Engineer: The site mixes acidic side chains with exposed hydrophobic ones, so a binder must cover greasy surface without stranding charges away from water. The target is a carrier domain-containing protein from a Candidatus Rokubacteria bacterium, and the binder is a nanobody, numbered sequentially along its chain.

Target: MVPKPTEIGEALERFLRSAFSIREGDSGFDRDAQLYDSGFVDSAGVVELIDFLESTFDVGLQDDDVFSDEFTTINGISAIVHQRLATRVSPDEATGTDAARVAPPDR

Starting binder: EVQLVESGGGLVQPGGSLRLSCVGSGRIFRYNIVGWYRQAPGQEPEFLARILLDVLTSYADSVKGRFTISRDLAKSTVYLQMDYLKPEDTAVYYCNARTSSGKEQAWGQGTQVTVSS

This is the structural model for those sequences.
Amino acid sequence: MVPKPTEIGEALERFLRSAFSIREGDSGFDRDAQLYDSGFVDSAGVVELIDFLESTFDVGLQDDDVFSDEFTTINGISAIVHQRLATRVSPDEATGTDAARVAPPDR
Amino acid sequence: EVQLVESGGGLVQPGGSLRLSCVGSGRIFRYNIVGWYRQAPGQEPEFLARILLDVLTSYADSVKGRFTISRDLAKSTVYLQMDYLKPEDTAVYYCNARTSSGKEQAWGQGTQVTVSS
Repeated sequence: MVPKPTEIGEALERFLRSAFSIREGDSGFDRDAQLYDSGFVDSAGVVELIDFLESTFDVGLQDDDVFSDEFTTINGISAIVHQRLATRVSPDEATGTDAARVAPPDR
Repeated sequence: EVQLVESGGGLVQPGGSLRLSCVGSGRIFRYNIVGWYRQAPGQEPEFLARILLDVLTSYADSVKGRFTISRDLAKSTVYLQMDYLKPEDTAVYYCNARTSSGKEQAWGQGTQVTVSS
């Protein structure tokens, strides 16, 4: 049975609070807080986060998942993990890169 | 405000190497994702490589194994090591820095790389 996004989010929040000593009631940390831009998760932390997700949910995260705008919050990560688990039954072609969303300035 | 300055471009022979640098100033520490892109005249921009913080990397298939991205957070600098250069690598190379949320980004001015015998 595929866990719901809210169940994934509960496990992920518990992990992050424990791993990074984030106190209950911290108004700057919620399911939509920016994990990297706000400094809650650093370089070592992102490696641990990915290891936690892949081992806990038996999921393989792709580069486009990890570099996506959604892989920046508990809710966004939970949705990505859920989507990966839900699509296992019918394997699909790989999605394209996120490069088309970023363009250099005109010259 | 954030500013990015690329350097290290130039003329190189096929099979040669170059190391590009992208130096950031201002609040660059907020920009956790940095990438390299290139554009040749008359072509669409091409993603090459990206790095999250200083640890997770991703590469376009066209450069995997030849290009290496790295970041020195203390120096506010991202590097692109380019080996085994081909004439097809001739382009203007840009660095891009963005917040992981994608809400803010900055581009450098670009540096010309020319691979010609």

Analyst: Every structure and binding outcome here is a computed prediction, not a measurement. Each round is compared with the parent, the best design so far.

Engineer: Does I51W+T57D give better affinity than the starting design has?

Analyst: No, far poorer predicted affinity. Both CDR2 positions only graze target F67, before and after. Nearby, binder I33 loses F67 and binder D54 loses its hydrogen bond to target S43, while binder L53 shifts partners. The added bulk or charge may distort the loop.

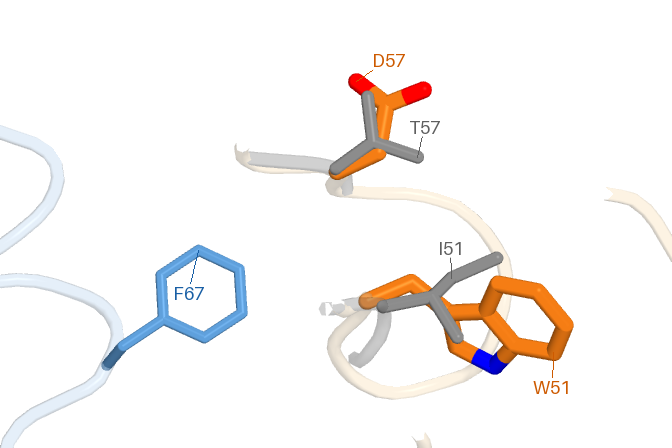
I51W+T57D beside target F67, with old side chains gray, new ones orange and target residues blue. Here and below, any dashes link polar atoms that lie close in one sampled model; the discussion ignores those that don't recur across predictions.

Engineer: Is S100N+Q105H an improvement?

Analyst: No, a predicted regression. In CDR3, S100 hydrogen-bonds to target D37 through both backbone and side chain, and rests against target Y36. Asparagine trades all that for contact with target T72, suggesting that the smaller serine fits better. Binder position 105 makes no lasting contact either way.

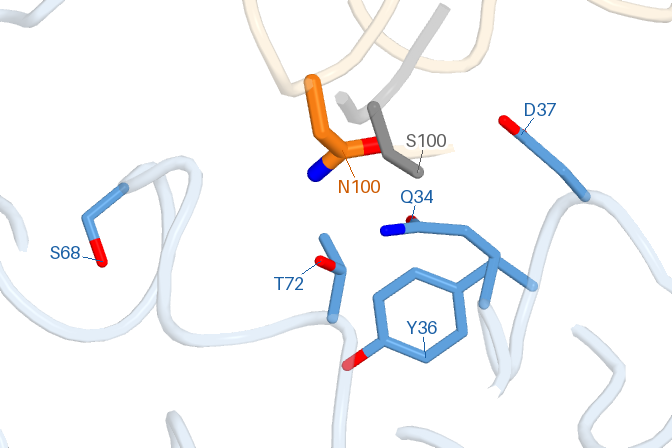
S100N with target Y36, D37 and T72.

Engineer: Does S58H+R98H leave affinity intact?

Analyst: No, computed affinity drops sharply. Histidine at 58 still lies against target D63 and F67 but loses serine's hydrogen bond to D63. Binder R98 gives up a salt bridge to target D69 and a hydrogen bond to the F67 backbone. Shorter and mostly neutral, histidine is probably a poor substitute.

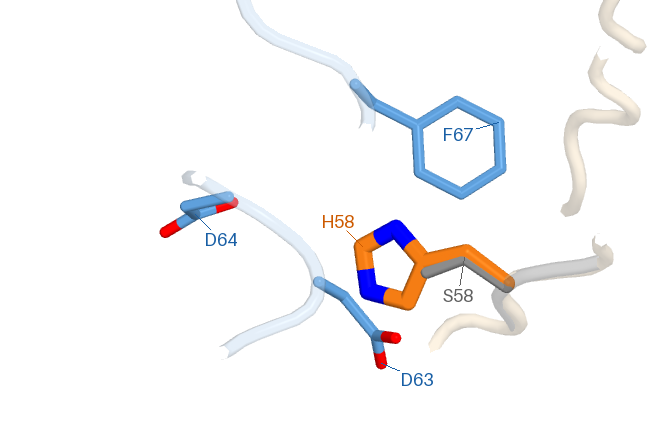
S58H near target D63 and F67, with the old binder laid onto the new pose.

Engineer: Does T99S+S100W make a better binder?

Analyst: No, a much worse one in the model, with no reliable binding pose. Binder T99 only brushes target D37, whereas S100 bonds to it, so I suspect the bulky tryptophan.

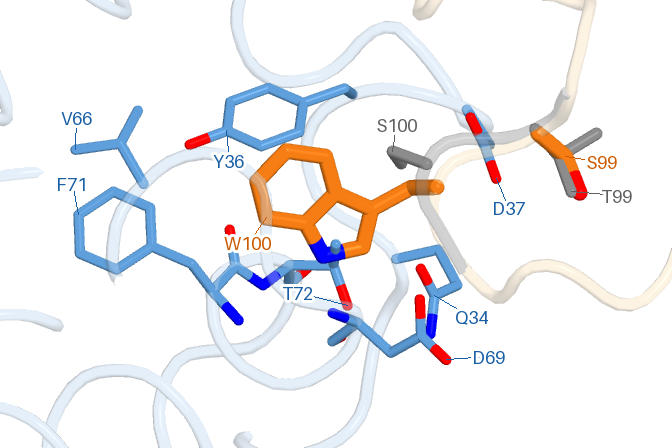
T99S+S100W laid onto the earlier pose, near target Y36 and D37.

Engineer: What is the expected affinity change for L56F+S101M?

Analyst: A large decrease, and the binder cannot be placed with confidence. In the parent, L56 meets target V46, while S101 touches target Q34 and bonds to D37 through its backbone. Either larger replacement might crowd its spot.

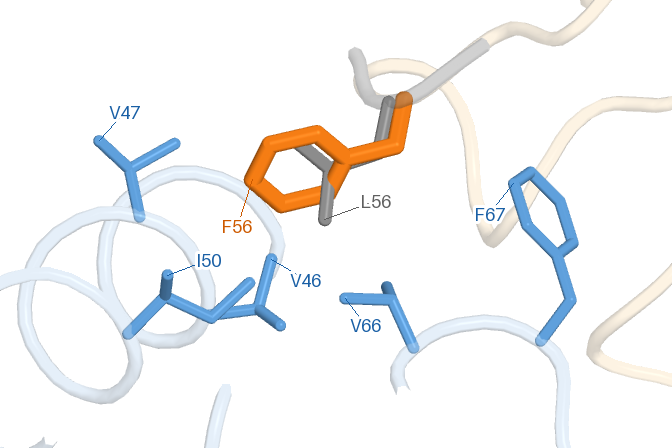
L56F with target V46, V47 and I50.

Engineer: With I51T+L53H, does the binder become less sticky?

Analyst: Yes, much less sticky by prediction, with no dependable pose. Binder I51 hardly reaches the target, and L53 leans on target D42. Both swaps make CDR2 more polar, but these contacts don't explain the loss.

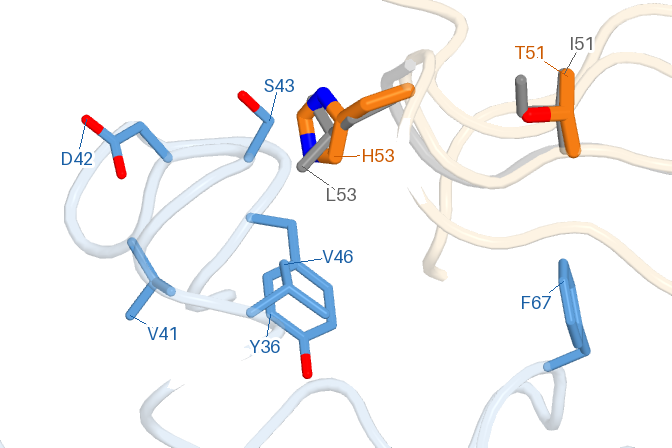
I51T+L53H near target D42 and F67.

Engineer: Does N32L+R50L beat the parent's affinity?

Analyst: No, predicted affinity is far poorer and the pose uncertain. N32, in CDR1, hydrogen-bonds to target D37 and the Y36 backbone. R50, in CDR2, forms a salt bridge with target D64 and lies against F67. Leucine side chains can supply neither the hydrogen bonds nor the charge.

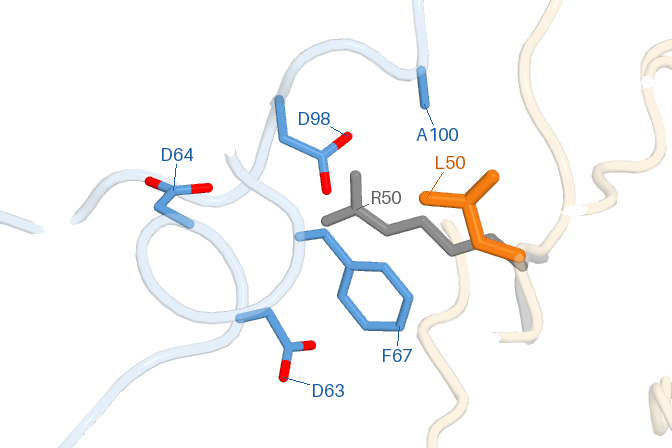
R50L with target D63, D64 and F67.

Engineer: Does R30S+I33F improve binding?

Analyst: Yes, a predicted improvement, and it becomes the parent. In CDR1, I33 touches only target F67, whereas phenylalanine spans Y36, F67 and T72. Binder position 30 stays peripheral. The wider aromatic contact plausibly outweighs the contacts that binder S100 and S101 lose.

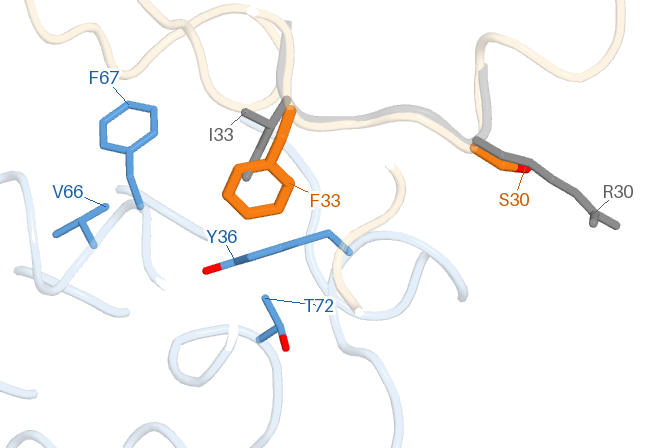
R30S+I33F with target Y36, F67 and T72.

Engineer: Is affinity intact after I51P+L56D?

Analyst: No, modelled affinity falls steeply, leaving no trustworthy pose. Aspartate puts a charge where binder L56 meets hydrophobic target V46, and proline may disrupt the backbone leading into CDR2.

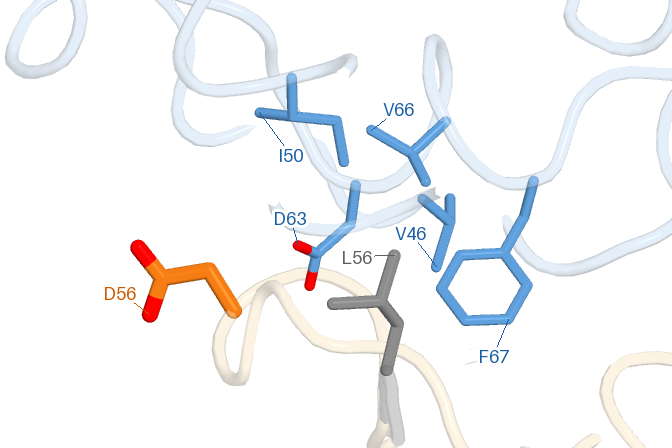
L56D laid onto the earlier pose, near target V46 and I50.

Engineer: Does F33I+S100W make it a better binder?

Analyst: No, it is predicted to be much worse, with an unresolved pose. The binder gives up the ring covering target Y36 and F67, and the hydroxyl bonding to D37. Since the starting design tolerates I33, tryptophan again looks the likelier obstacle.

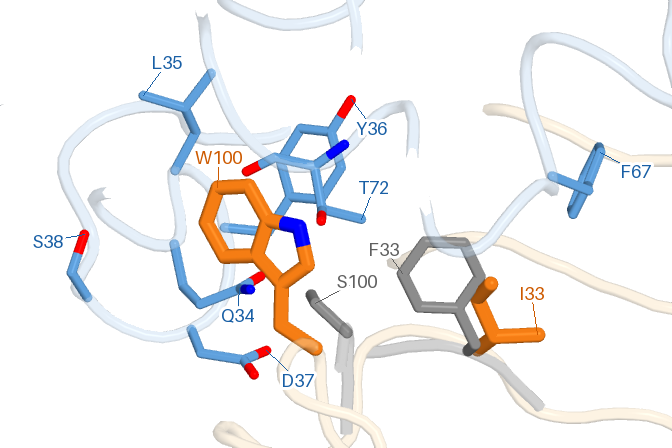
F33I+S100W laid onto the earlier pose, with target Y36, D37 and F67.

Engineer: What change is expected from S30R+L52K?

Analyst: A large decrease, without a credible pose. R30 merely restores the binder's original residue. Binder L52, however, sits against target Y36 and F67, where burying a lysine's charge would probably be costly.

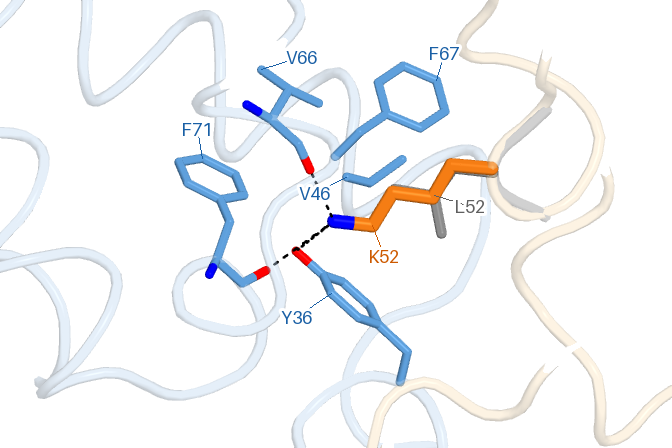
L52K with target Y36, V46 and F67.

Engineer: Does L53Y+Q105V make the binder less sticky?

Analyst: No, it is predicted to be stickier, and both swaps carry forward. In the parent, L53 contacts only target V46. Tyrosine reaches Y36, D42, S43 and V46 and hydrogen-bonds to the target's V41 backbone, so a ring with a polar tip seems to suit this mixed surface. Binder V105 makes no steady contact, and binder N32 loosens its hold.

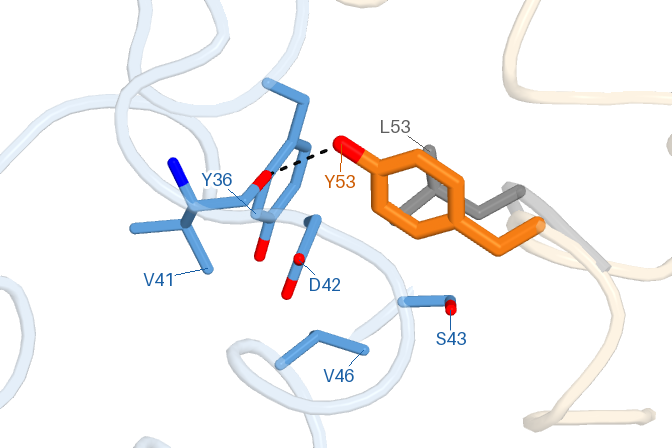
L53Y with target Y36, V41, D42, S43 and V46.

Engineer: Does N96R+S101N give better affinity than this parent has?

Analyst: Yes, better computed affinity, making it the new parent. In CDR3, N96 has no stable partner, but arginine reaches the target's C-terminal stretch, forming a salt bridge with D98, bonding to the T97 backbone and touching V102. Binder R50 and framework Y37 also engage target D98. Binder N101 keeps target Q34 but loses the backbone bond to D37, so arginine probably drives the gain.

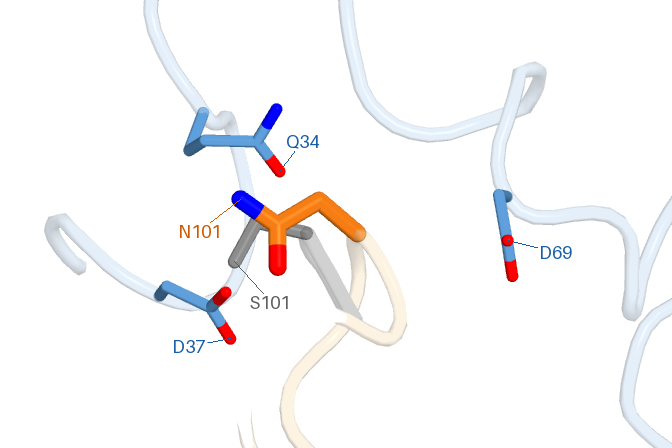
S101N near target Q34 and D37, with the old binder laid onto the new pose.

Engineer: Is Y53N+R96N an improvement?

Analyst: No, a severe predicted regression, with the pose in doubt. It removes both the ring lying across target Y36 and V46 and a positive charge paired with target D98. Short, neutral asparagine is unlikely to replace either.

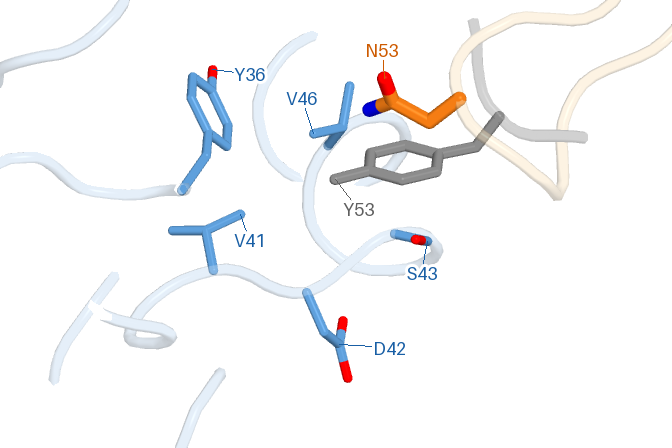
Y53N with target Y36, V41 and V46.

Engineer: Does F33Y+Y53I preserve affinity?

Analyst: No, predicted affinity drops heavily. Binder Y33 keeps target Y36 and F67 and adds T72, but I53 retains only target S43 and cannot bond to V41. That shrunken contact is the likelier cause, though the new hydroxyl could also cost something.

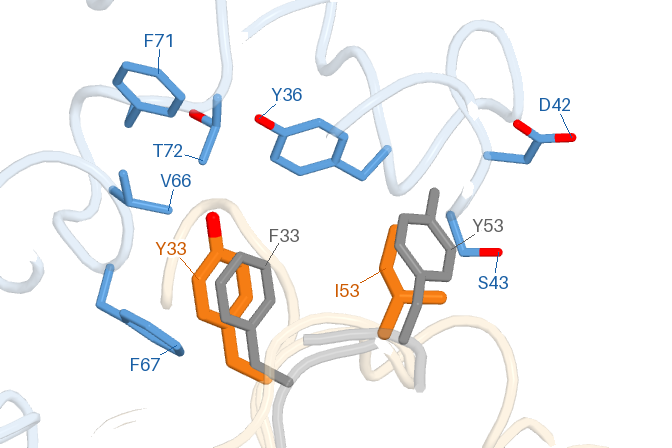
F33Y+Y53I with target Y36, S43, F67 and T72.

Engineer: Does L52H+S58L give a better binder?

Analyst: No, a far worse one by computation, with no settled pose. Histidine brings polarity to the binder's contact with target Y36 and F67, while leucine removes the hydroxyl bonding to target D63. Each seems mismatched to its surroundings.

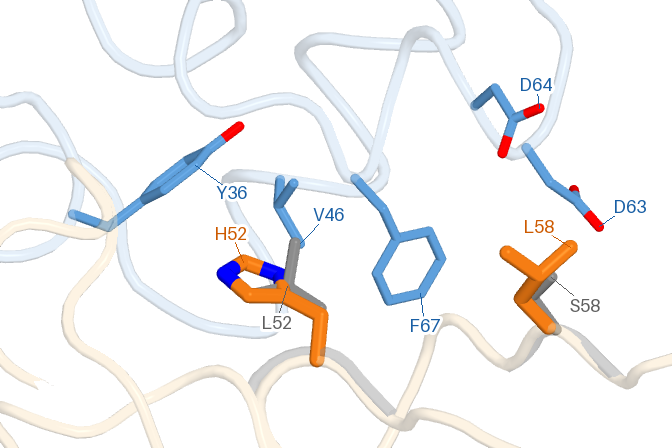
L52H+S58L laid onto the earlier pose, with target Y36, D63 and F67.

Engineer: What should we expect from F33G+Y53K?

Analyst: A large predicted decrease, and no convincing placement. Both binder rings flanking target Y36 disappear. Glycine offers nothing to cover target F67, and a flexible lysine probably cannot match tyrosine's flat face.

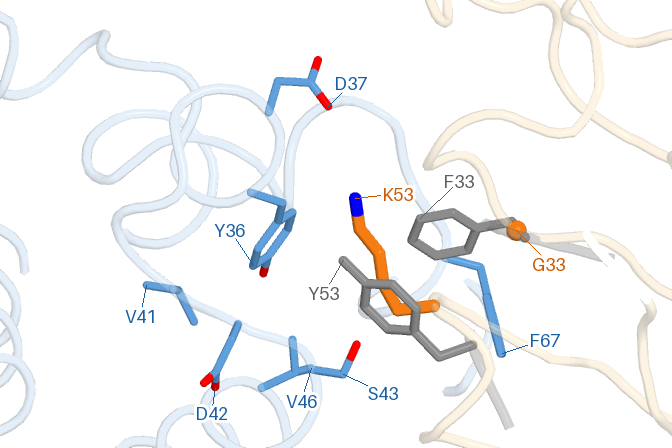
F33G+Y53K with target Y36, V46 and F67.

Engineer: Is the Y53N+S100N variant less sticky?

Analyst: Yes, far less in the model, and its pose is unreliable. It gives up tyrosine's broad contact and the serine bonded to target D37. Both swaps appear in earlier losing pairs, so either could contribute.

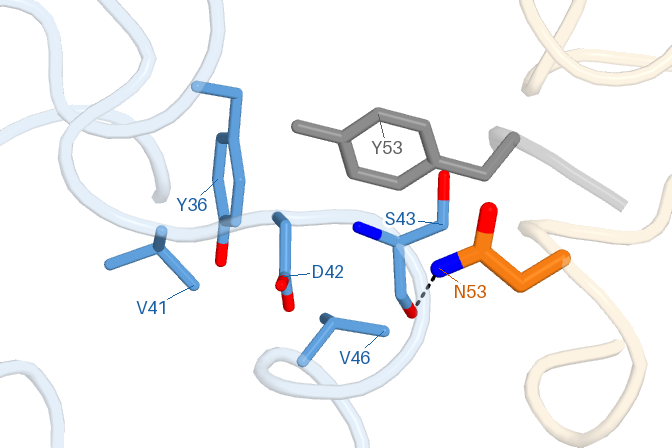
Y53N with target Y36, D42, S43 and V46.

Engineer: Does N32L+Y53R offer better affinity?

Analyst: No, far poorer predicted affinity. Binder L32 settles against target Y36, which N32 only skims in this parent. Binder R53 touches target D42 and hydrogen-bonds to S43, but loses Y36, V46 and the V41 bond. No salt bridge to D42 appears, so the charge seems not to repay the lost ring.

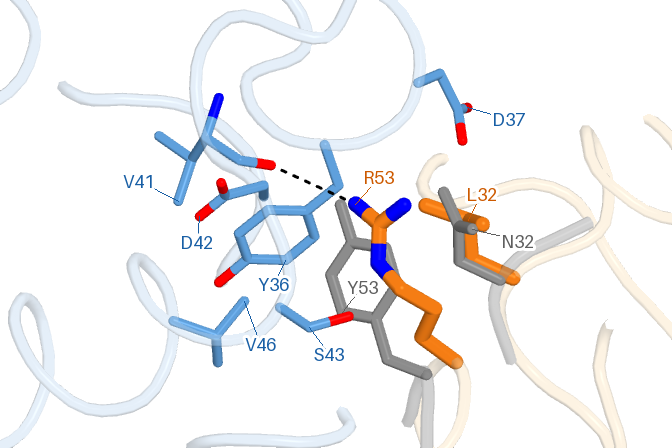
N32L+Y53R with target Y36, D42, S43 and V46.

Engineer: Which design comes out best overall?

Analyst: The one carrying R30S+I33F+L53Y+N96R+S101N+Q105V. It is predicted to bind far better than the start, with a confidently modelled interface.

Its sequence: EVQLVESGGGLVQPGGSLRLSCVGSGRIFSYNFVGWYRQAPGQEPEFLARILYDVLTSYADSVKGRFTISRDLAKSTVYLQMDYLKPEDTAVYYCRARTSNGKEVAWGQGTQVTVSS

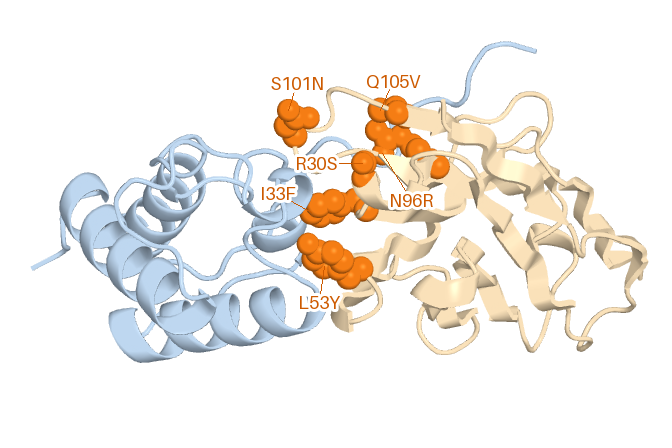
The whole final complex, target pale blue and binder pale orange, with side chains that differ from the start as orange spheres.

Engineer: What does this target want from a binder?

Analyst: The predictions favor hydrophobic cover for target Y36, V46 and F67, supplied by binder F33, L52 and L56, with Y53 adding both a ring and a hydrogen bond. Around that, they favor binder arginines at 50, 96 and 98 facing target D64, D69 and D98, and small serines at binder 58 and 100 bonding to target D63 and D37. The framework adds contact with the target's C-terminal stretch.

They disfavor charge at binder 52 or 56, larger residues at 58 or 100, and giving up the tyrosine at 53. Because the swaps all come in pairs, these preferences for single positions remain inferences.